Side-chain replacements in a minibinder for adenylate kinase

The target is adenylate kinase from Bacteroidota.

Target sequence: MGASCAGSTTLGMAMARQLSYPYFDTDKYFWQPSEIPFTSRYSFEDRNKMLKDDLLLSNNWILGGSIINWGDEWLTAFDCVVFLYLPQPIRMERLKARELDRYGNIIFTDATRNRLYKEFVEWATGYDDNTTNGRNLQAHQNWLNKLNCPVIEITSDTTVQQRLDVILNNLQRK

Starting binder sequence: SREEALRRYERELREAAELFQEDVQALKKDALREGNTEFDDDQMDAYDFAFHSFQTAVQRATRDYEAAIS

Predicted starting complex, target first:
Amino acid sequence: MGASCAGSTTLGMAMARQLSYPYFDTDKYFWQPSEIPFTSRYSFEDRNKMLKDDLLLSNNWILGGSIINWGDEWLTAFDCVVFLYLPQPIRMERLKARELDRYGNIIFTDATRNRLYKEFVEWATGYDDNTTNGRNLQAHQNWLNKLNCPVIEITSDTTVQQRLDVILNNLQRK
Amino acid sequence: SREEALRRYERELREAAELFQEDVQALKKDALREGNTEFDDDQMDAYDFAFHSFQTAVQRATRDYEAAIS
């Protein structure tokens, strides 16, 4: 079984552990080695070939990350797709708390860090109002609508285990 | 002068790279503190934004340099 888990790497990894399937993530296929890390990307063709080659080595797998911009061939690649989307107020509260924990009060007191913090908050709200180029809620919904496999949407602010229970119950339904 | 424009360009690129590296290191530290070997979704969003900011800074610095030496 090949399944996609978009919207939560934590959930995708937990799903892989629960099922004892190998876990793959689209982010692993973006960056080639470079003198400055994370500055040189693999080509569209190379990342597609690398991912397909890796998935062919296993009969069962979980793919995390977003595949929506990887080409239409992926529309038929999955037996199941899980999509996690938290409501914007909850997502934004969590983002702000994570930024404060990560950087501390300099997000408010240092001019450069305050500007970056404000820009990040604004950028993150673009997902819900479809202003973020190429990666937004509408783009994900459009892709999900093209799928022929079962789609499990999780929108509740629940624990990873509660989300796994929902996924497993849906996979067992007749 | 061209020399002054080049020095500013190099400084701006260095500063952009340093900010990006600081962001990446902060995210790696978060992931390690949580016992993870890869970024979670929130960390990936922060990474994507940091990379976008880096690219924008480089493009702006390049455009300003080219204008200054034209």

All structures and binding outcomes here are computed predictions, not measurements.

The starting binder serves as the baseline, the best design so far. What happens when its F51, in helix 2, is replaced in F51Q?

Prediction: Predicted affinity is about unchanged, and the baseline stays. F51 rests against target W31, whereas the smaller, polar glutamine only grazes target W31 and F38. Binder D41 also loses hydrogen bonds to target S8 and T9. The aromatic ring appears dispensable here.

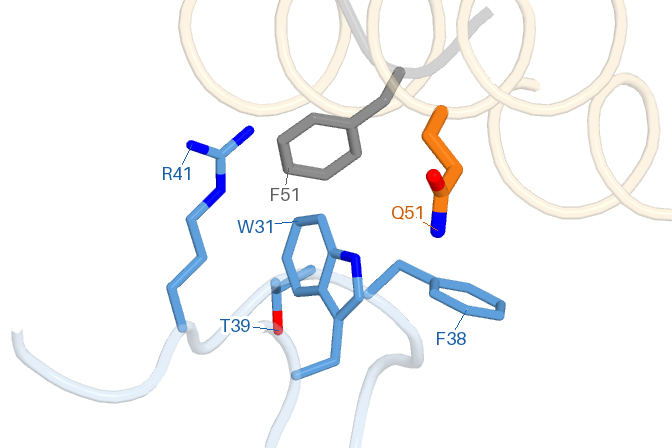
F51Q beside target W31, F38, T39 and R41, with the old side chain gray, the new one orange and target residues blue. Here and below, any dashes link polar atoms that lie close in one sampled model; the text follows the consensus of the predictions, so the two can differ.

How does the binder respond to R33Y in helix 1 together with D41Y in helix 2?

Prediction: The predicted effect is neutral, so neither replacement is kept. Position 33 gives up its salt bridge to target D101 and finds no lasting partner. Y41 lies against target G7 instead of hydrogen bonding to S8 and T9. The binder shifts, and its Y47 loses a hydrogen bond to the target F38 backbone. The new placement may offset these losses.

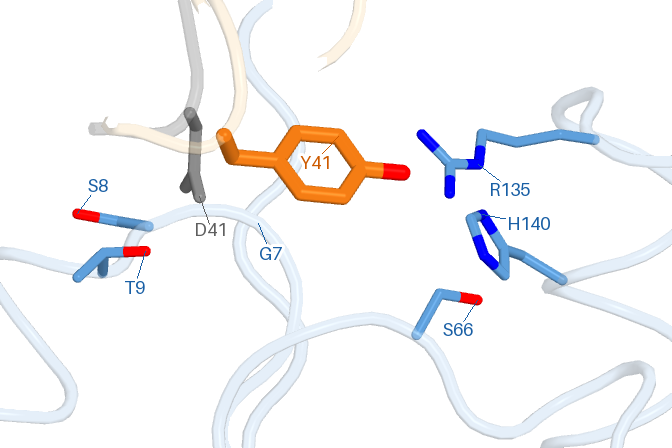
D41Y among target G7, S8, T9 and R135.

What does L27Y do in helix 1?

Prediction: Predicted affinity decreases, and L27 stays. Leucine lies against target R102, whose hydrocarbon stem suits a nonpolar neighbor. The tyrosine design cannot be placed reliably on the target, possibly because the rigid ring needs more room.

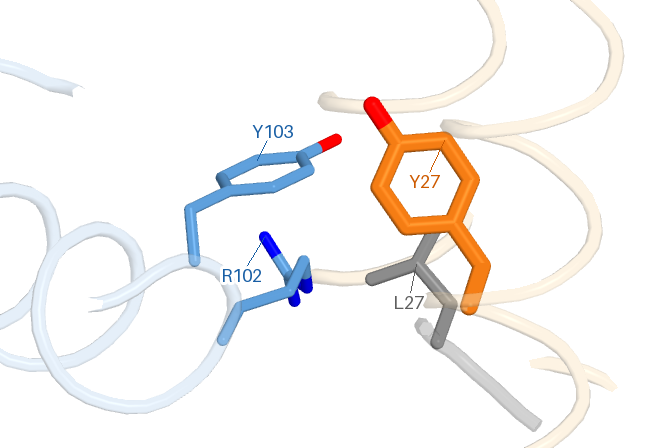
L27Y next to target R102 and Y103.

What follows from pairing D23A in helix 1 with F49Y in helix 2?

Prediction: This design is expected to be a weaker binder and is dropped. Alanine cannot reproduce D23's hydrogen bond to target Y103 or its salt bridge to target R113. Tyrosine adds a hydroxyl where F49 nestles against target E119, F120 and W123. The modelled complex is uncertain, and either replacement could be responsible.

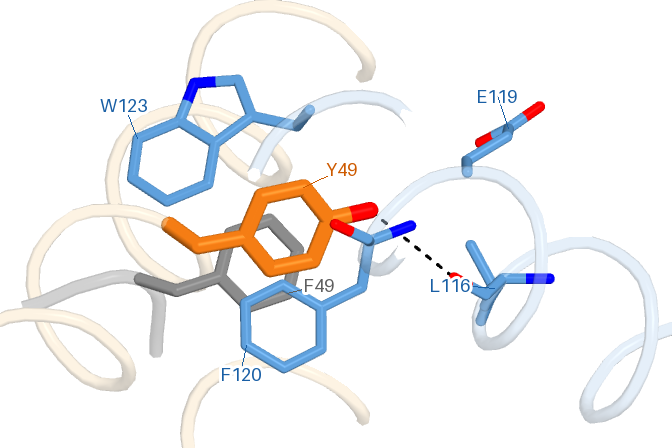
F49Y with target L116, E119, F120 and W123.

How do the neighboring helix 1 replacements L19I and F20V fare?

Prediction: Predicted affinity increases, and both enter the baseline. L19 sits against target T112, while I19 only brushes target T112, R113 and L116. F20 hardly reaches target F38 and T39, but V20 settles against target P37 and F38. Binder F51 gains contact with F38 too, although binder Y47 leaves target W31 and binder D41 loses hydrogen bonds to target S8 and T9. A smaller residue at 20 may let this target loop fit more closely, but the two replacements share the credit.

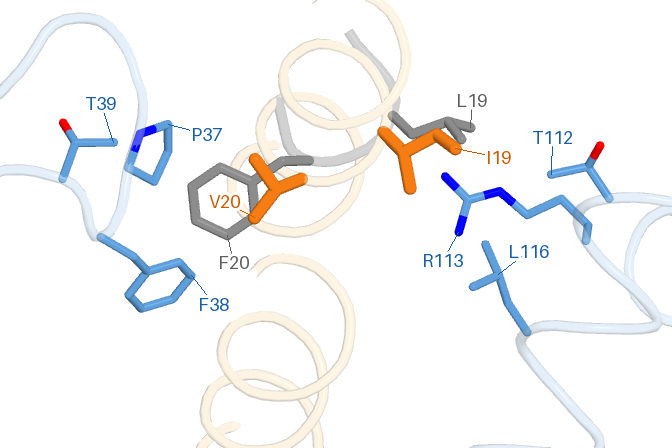
L19I and F20V with target P37, F38, T39, T112, R113 and L116.

On this baseline, what comes of A26M in helix 1 combined with F51Q?

Prediction: The predicted effect is strongly positive, and both are carried forward. Methionine meets target R102 and Y103 as alanine does, with more nonpolar surface to offer. Q51 keeps the phenylalanine's contacts with target W31 and F38 and adds a hydrogen bond to W31. Binder D30 trades close packing with target R102 for an added salt bridge to target R98. F51Q alone is neutral in the starting binder, but its surroundings now differ, so the gain cannot be assigned to A26M alone.

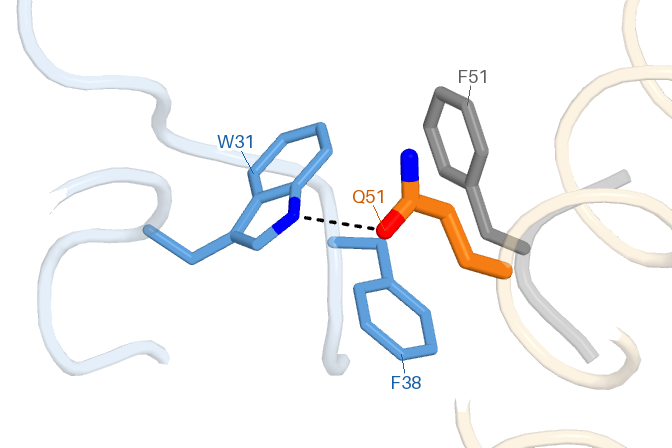
F51Q alongside target W31 and F38.

What is the effect of Y47F, which removes a hydroxyl from helix 2?

Prediction: Predicted affinity decreases, so Y47 is retained. Both rings lie against target F38, and the contacts do not explain the difference. The hydroxyl bonds to the F38 backbone in the starting binder, but that bond is not seen in this baseline.

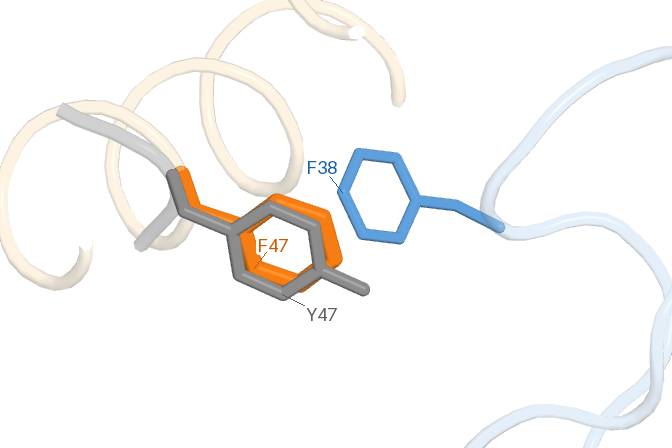
Y47F beside target F38.

What happens with D40P, in the loop between the helices, plus F49L?

Prediction: A much weaker binder is expected, and the pair is discarded. Proline removes D40's salt bridge to target R98 and restricts the backbone. Leucine lacks the flat ring that F49 presents to target E119, F120 and W123. Either could matter, and the model offers no dependable arrangement to inspect.

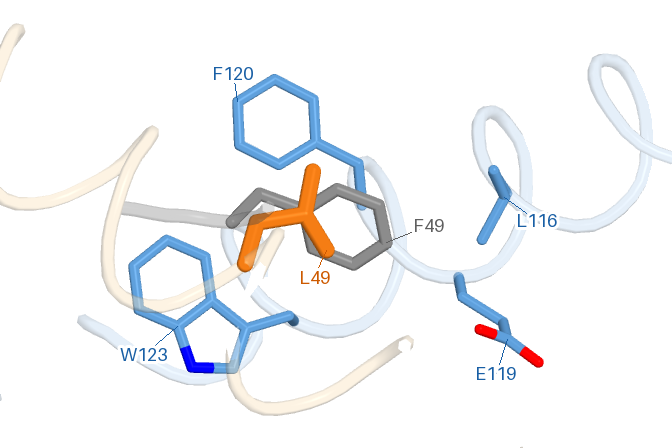
F49L near target L116, E119, F120 and W123.

How does I19M perform alongside the loop replacement E38D?

Prediction: Predicted affinity decreases sharply, and the baseline holds. Methionine puts a longer, more flexible chain where I19 skims target T112, R113 and L116. Binder E38 touches target M13 and pairs with target K28, which a shorter aspartate might struggle to reach. With the binder's position unresolved, both explanations remain open.

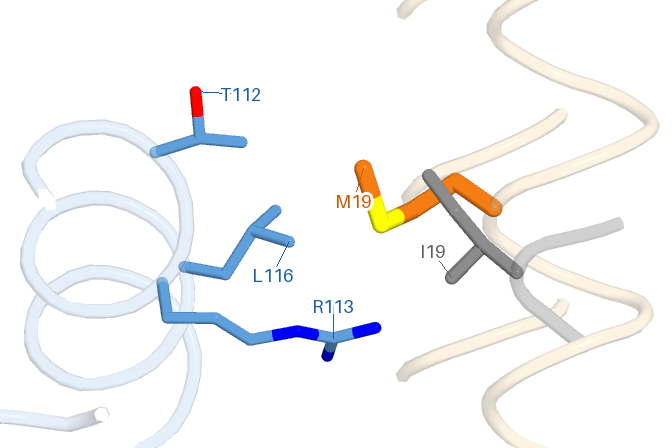
I19M facing target T112, R113 and L116.

What do E22D in helix 1 and A50G in helix 2 do together?

Prediction: The predicted effect is strongly negative, and neither is kept. E22 forms a salt bridge with target R113, and aspartate preserves the charge with less reach. A50 makes only glancing contact with target F38, but glycine tends to destabilize helices. No trustworthy complex emerges to distinguish these possibilities.

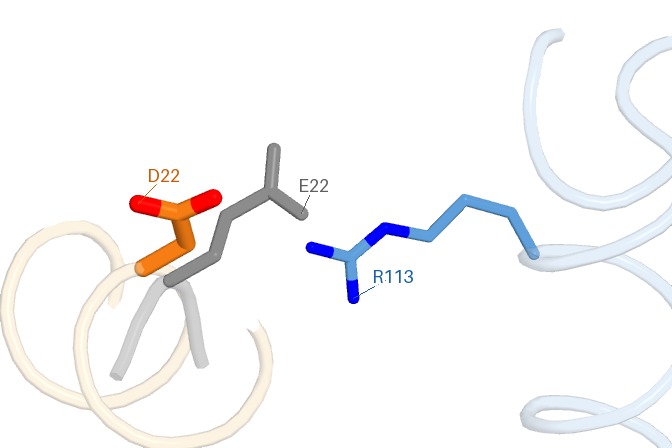
E22D next to target R113.

What results from restoring leucine with I19L while making Q55E in helix 2?

Prediction: The design is expected to be a weaker binder, so I19 and Q55 remain. Leucine returns to target T112, replacing isoleucine's lighter, wider contacts. E55 gains a salt bridge to target R41 but loses glutamine's hydrogen bond to the target F38 backbone. A carboxylate cannot donate a hydrogen bond, so this may be a poor exchange, though the leucine could also contribute.

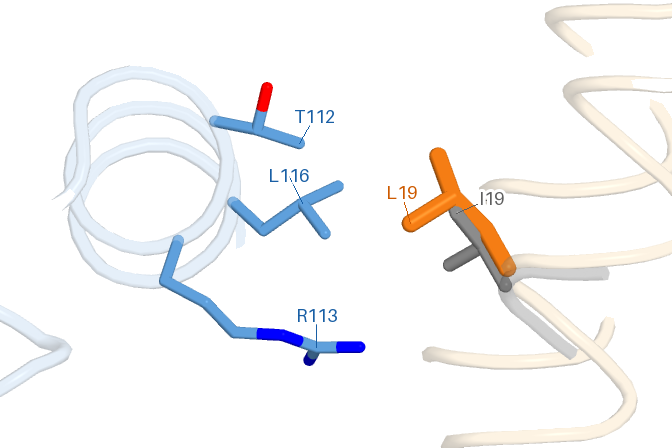
I19L with target T112, R113 and L116.

How does the combination of L27I and D40N turn out?

Prediction: Predicted affinity decreases greatly, and the design is set aside. Isoleucine branches closer to the backbone than L27, which may spoil the fit against target R102. Asparagine resembles D40 in shape but lacks the charge for its salt bridge to target R98. The binding geometry is too uncertain to tell which matters more.

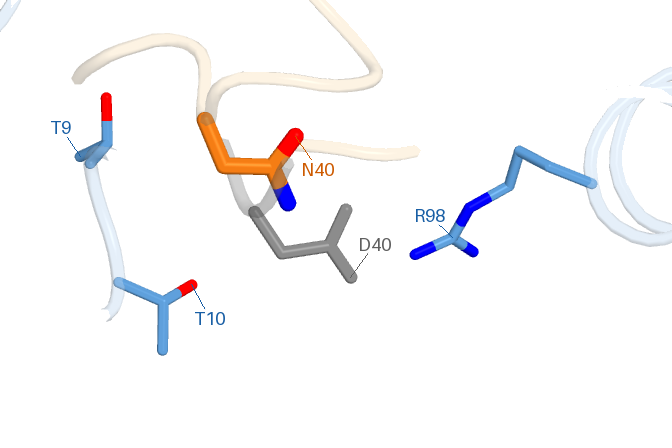
D40N near target T9, T10 and R98.

What if two acids change length, with E34D in helix 1 and D41E in helix 2?

Prediction: The predicted effect is negative and large, so both original residues stay. E34 reaches target R98 for a salt bridge. In this baseline, D41 tucks against target S8 and T10 and hydrogen bonds along the S8 to T10 stretch, including its backbone. The new design has no well-defined placement. Since charge is conserved, reach or shape probably matters at one or both positions.

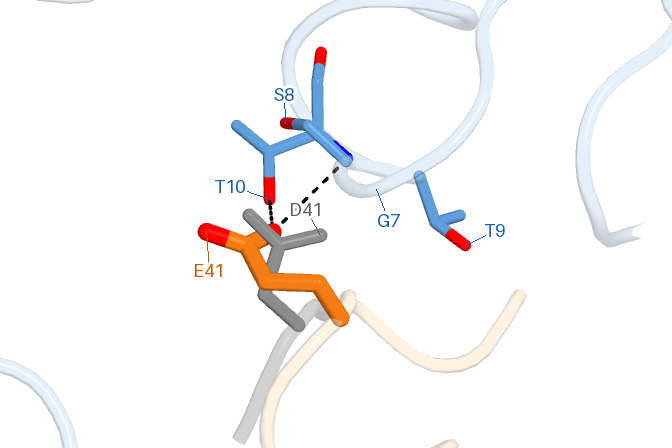
D41E beside target G7, S8, T9 and T10.

What is the outcome of I19A with D42Q in helix 2?

Prediction: This is expected to be a far weaker binder and is not carried forward. Alanine trims away most of the side chain facing target T112, R113 and L116. D42 lies against target R98 and forms a salt bridge that neutral glutamine cannot make. Lost charge is a plausible cause, but the pairing and an unreliable model prevent a firm conclusion.

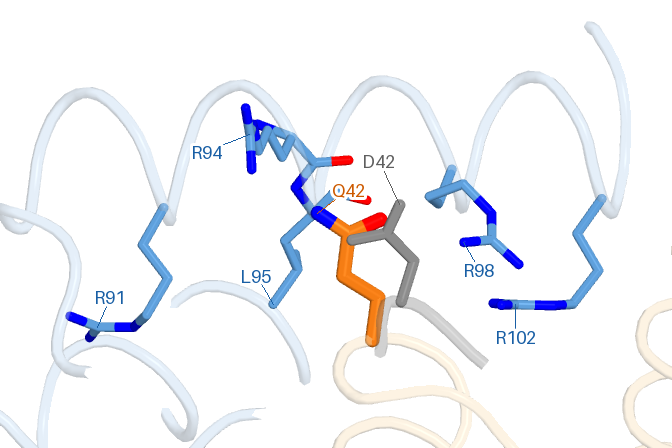
D42Q with target R94, L95, R98 and R102.

What does I19E do on its own?

Prediction: Predicted affinity decreases steeply, and I19 stays. Although isoleucine touches the target only lightly, the glutamate design finds no convincing position. A charge may be unwelcome beside the nonpolar target L116, even with target R113 nearby. Sparse contacts evidently do not make a position free to change.

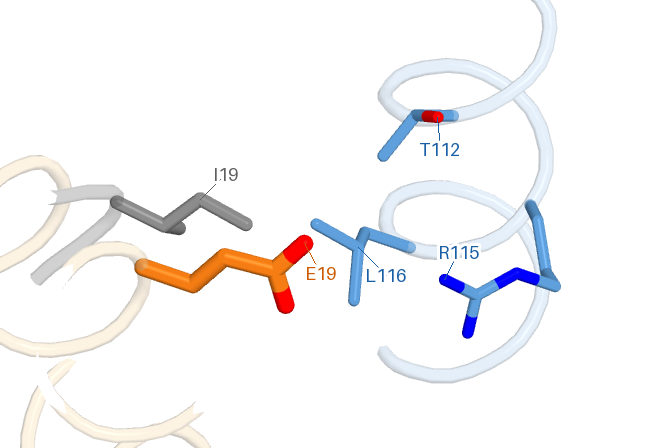
I19E near target T112, R115 and L116.

How do the helix 2 replacements D41W and A46Q affect the design?

Prediction: The predicted effect is heavily negative, the complex is poorly defined, and both are dropped. Tryptophan cannot copy D41's hydrogen bonds around target S8 to T10, and glutamine puts a larger, polar group where A46 meets target F120. Bulk at 41 is not necessarily the cause, since tyrosine is tolerated there in an earlier, shifted design.

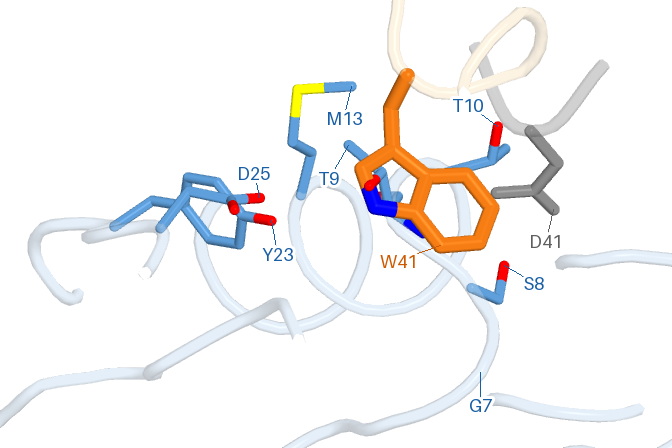
D41W laid onto the baseline's pose, with target G7, S8, T9, T10 and M13.

What happens when Y47L accompanies Q51M?

Prediction: A much weaker binder is expected, and the baseline is unchanged. Leucine removes the ring that rests against target F38. Methionine is close to Q51 in size but cannot replace its hydrogen bond to target W31. Both changes affect the same aromatic patch, and without a credible complex their effects cannot be separated.

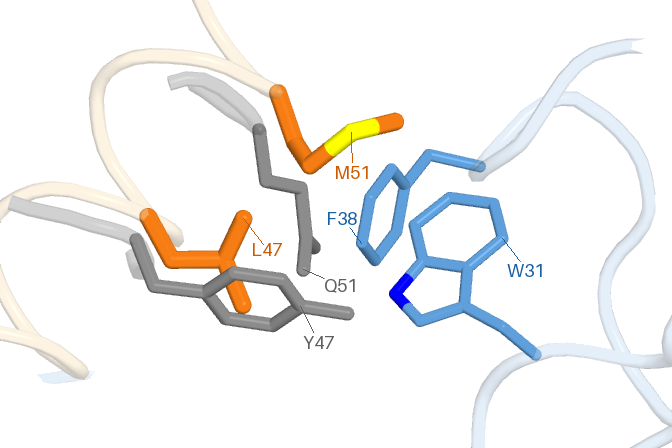
Q51M and Y47L beside target W31 and F38.

What does lengthening an acid in helix 1 with D30E do?

Prediction: Predicted affinity increases, and E30 joins the baseline. Both acids form salt bridges to target R98 and R102, but D30 also sits close to the negatively charged target D101. Glutamate avoids that encounter, so relief of repulsion is a likely explanation.

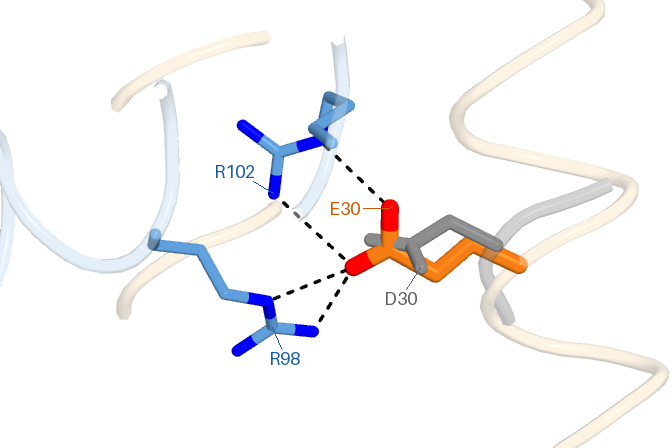
D30E with target R98 and R102.

The best design overall carries L19I, F20V, A26M, D30E and F51Q. It has a confidently modelled interface and is expected to be a much stronger binder than the starting design.

Final binder sequence: SREEALRRYERELREAAEIVQEDVQMLKKEALREGNTEFDDDQMDAYDFAQHSFQTAVQRATRDYEAAIS

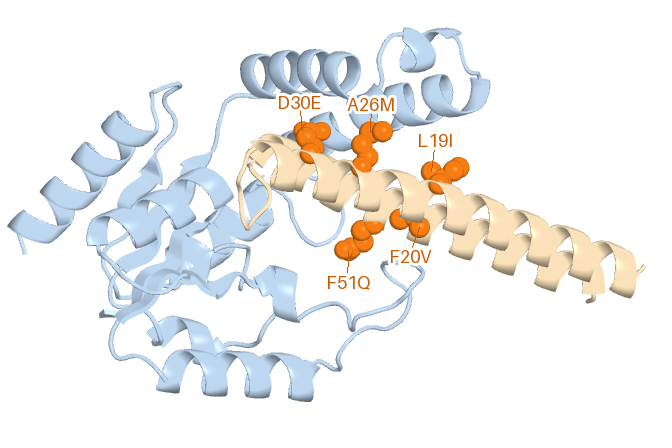
The final complex, with the target pale blue, the binder pale orange and side chains that differ from the start as orange spheres.

For this target, the predictions favor acids facing its arginines: binder E30, E34, D40 and D42 around target R98, and binder E22 and D23 at target R113. Length appears to matter as well as charge, with glutamate preferred at 30, where it stays clear of target D101. Binder D41 supplies hydrogen bonds to target S8 to T10, and binder E38 pairs with target K28.

They also favor fitted nonpolar contacts: binder I19 near target L116, binder V20 against target P37 and F38, binder M26 and L27 along target R102, and binder A46 and F49 at target F120. Around target W31 and F38, the favored binder residues combine packing with polar groups: tyrosine at 47 and hydrogen-bonding glutamines at 51 and 55.

The clearest replacements to avoid are I19E, L27Y and Y47F, each of which lowers predicted affinity on its own. Shortening or neutralizing the interface acids and altering F49 also look unfavorable, though that evidence comes only from paired replacements.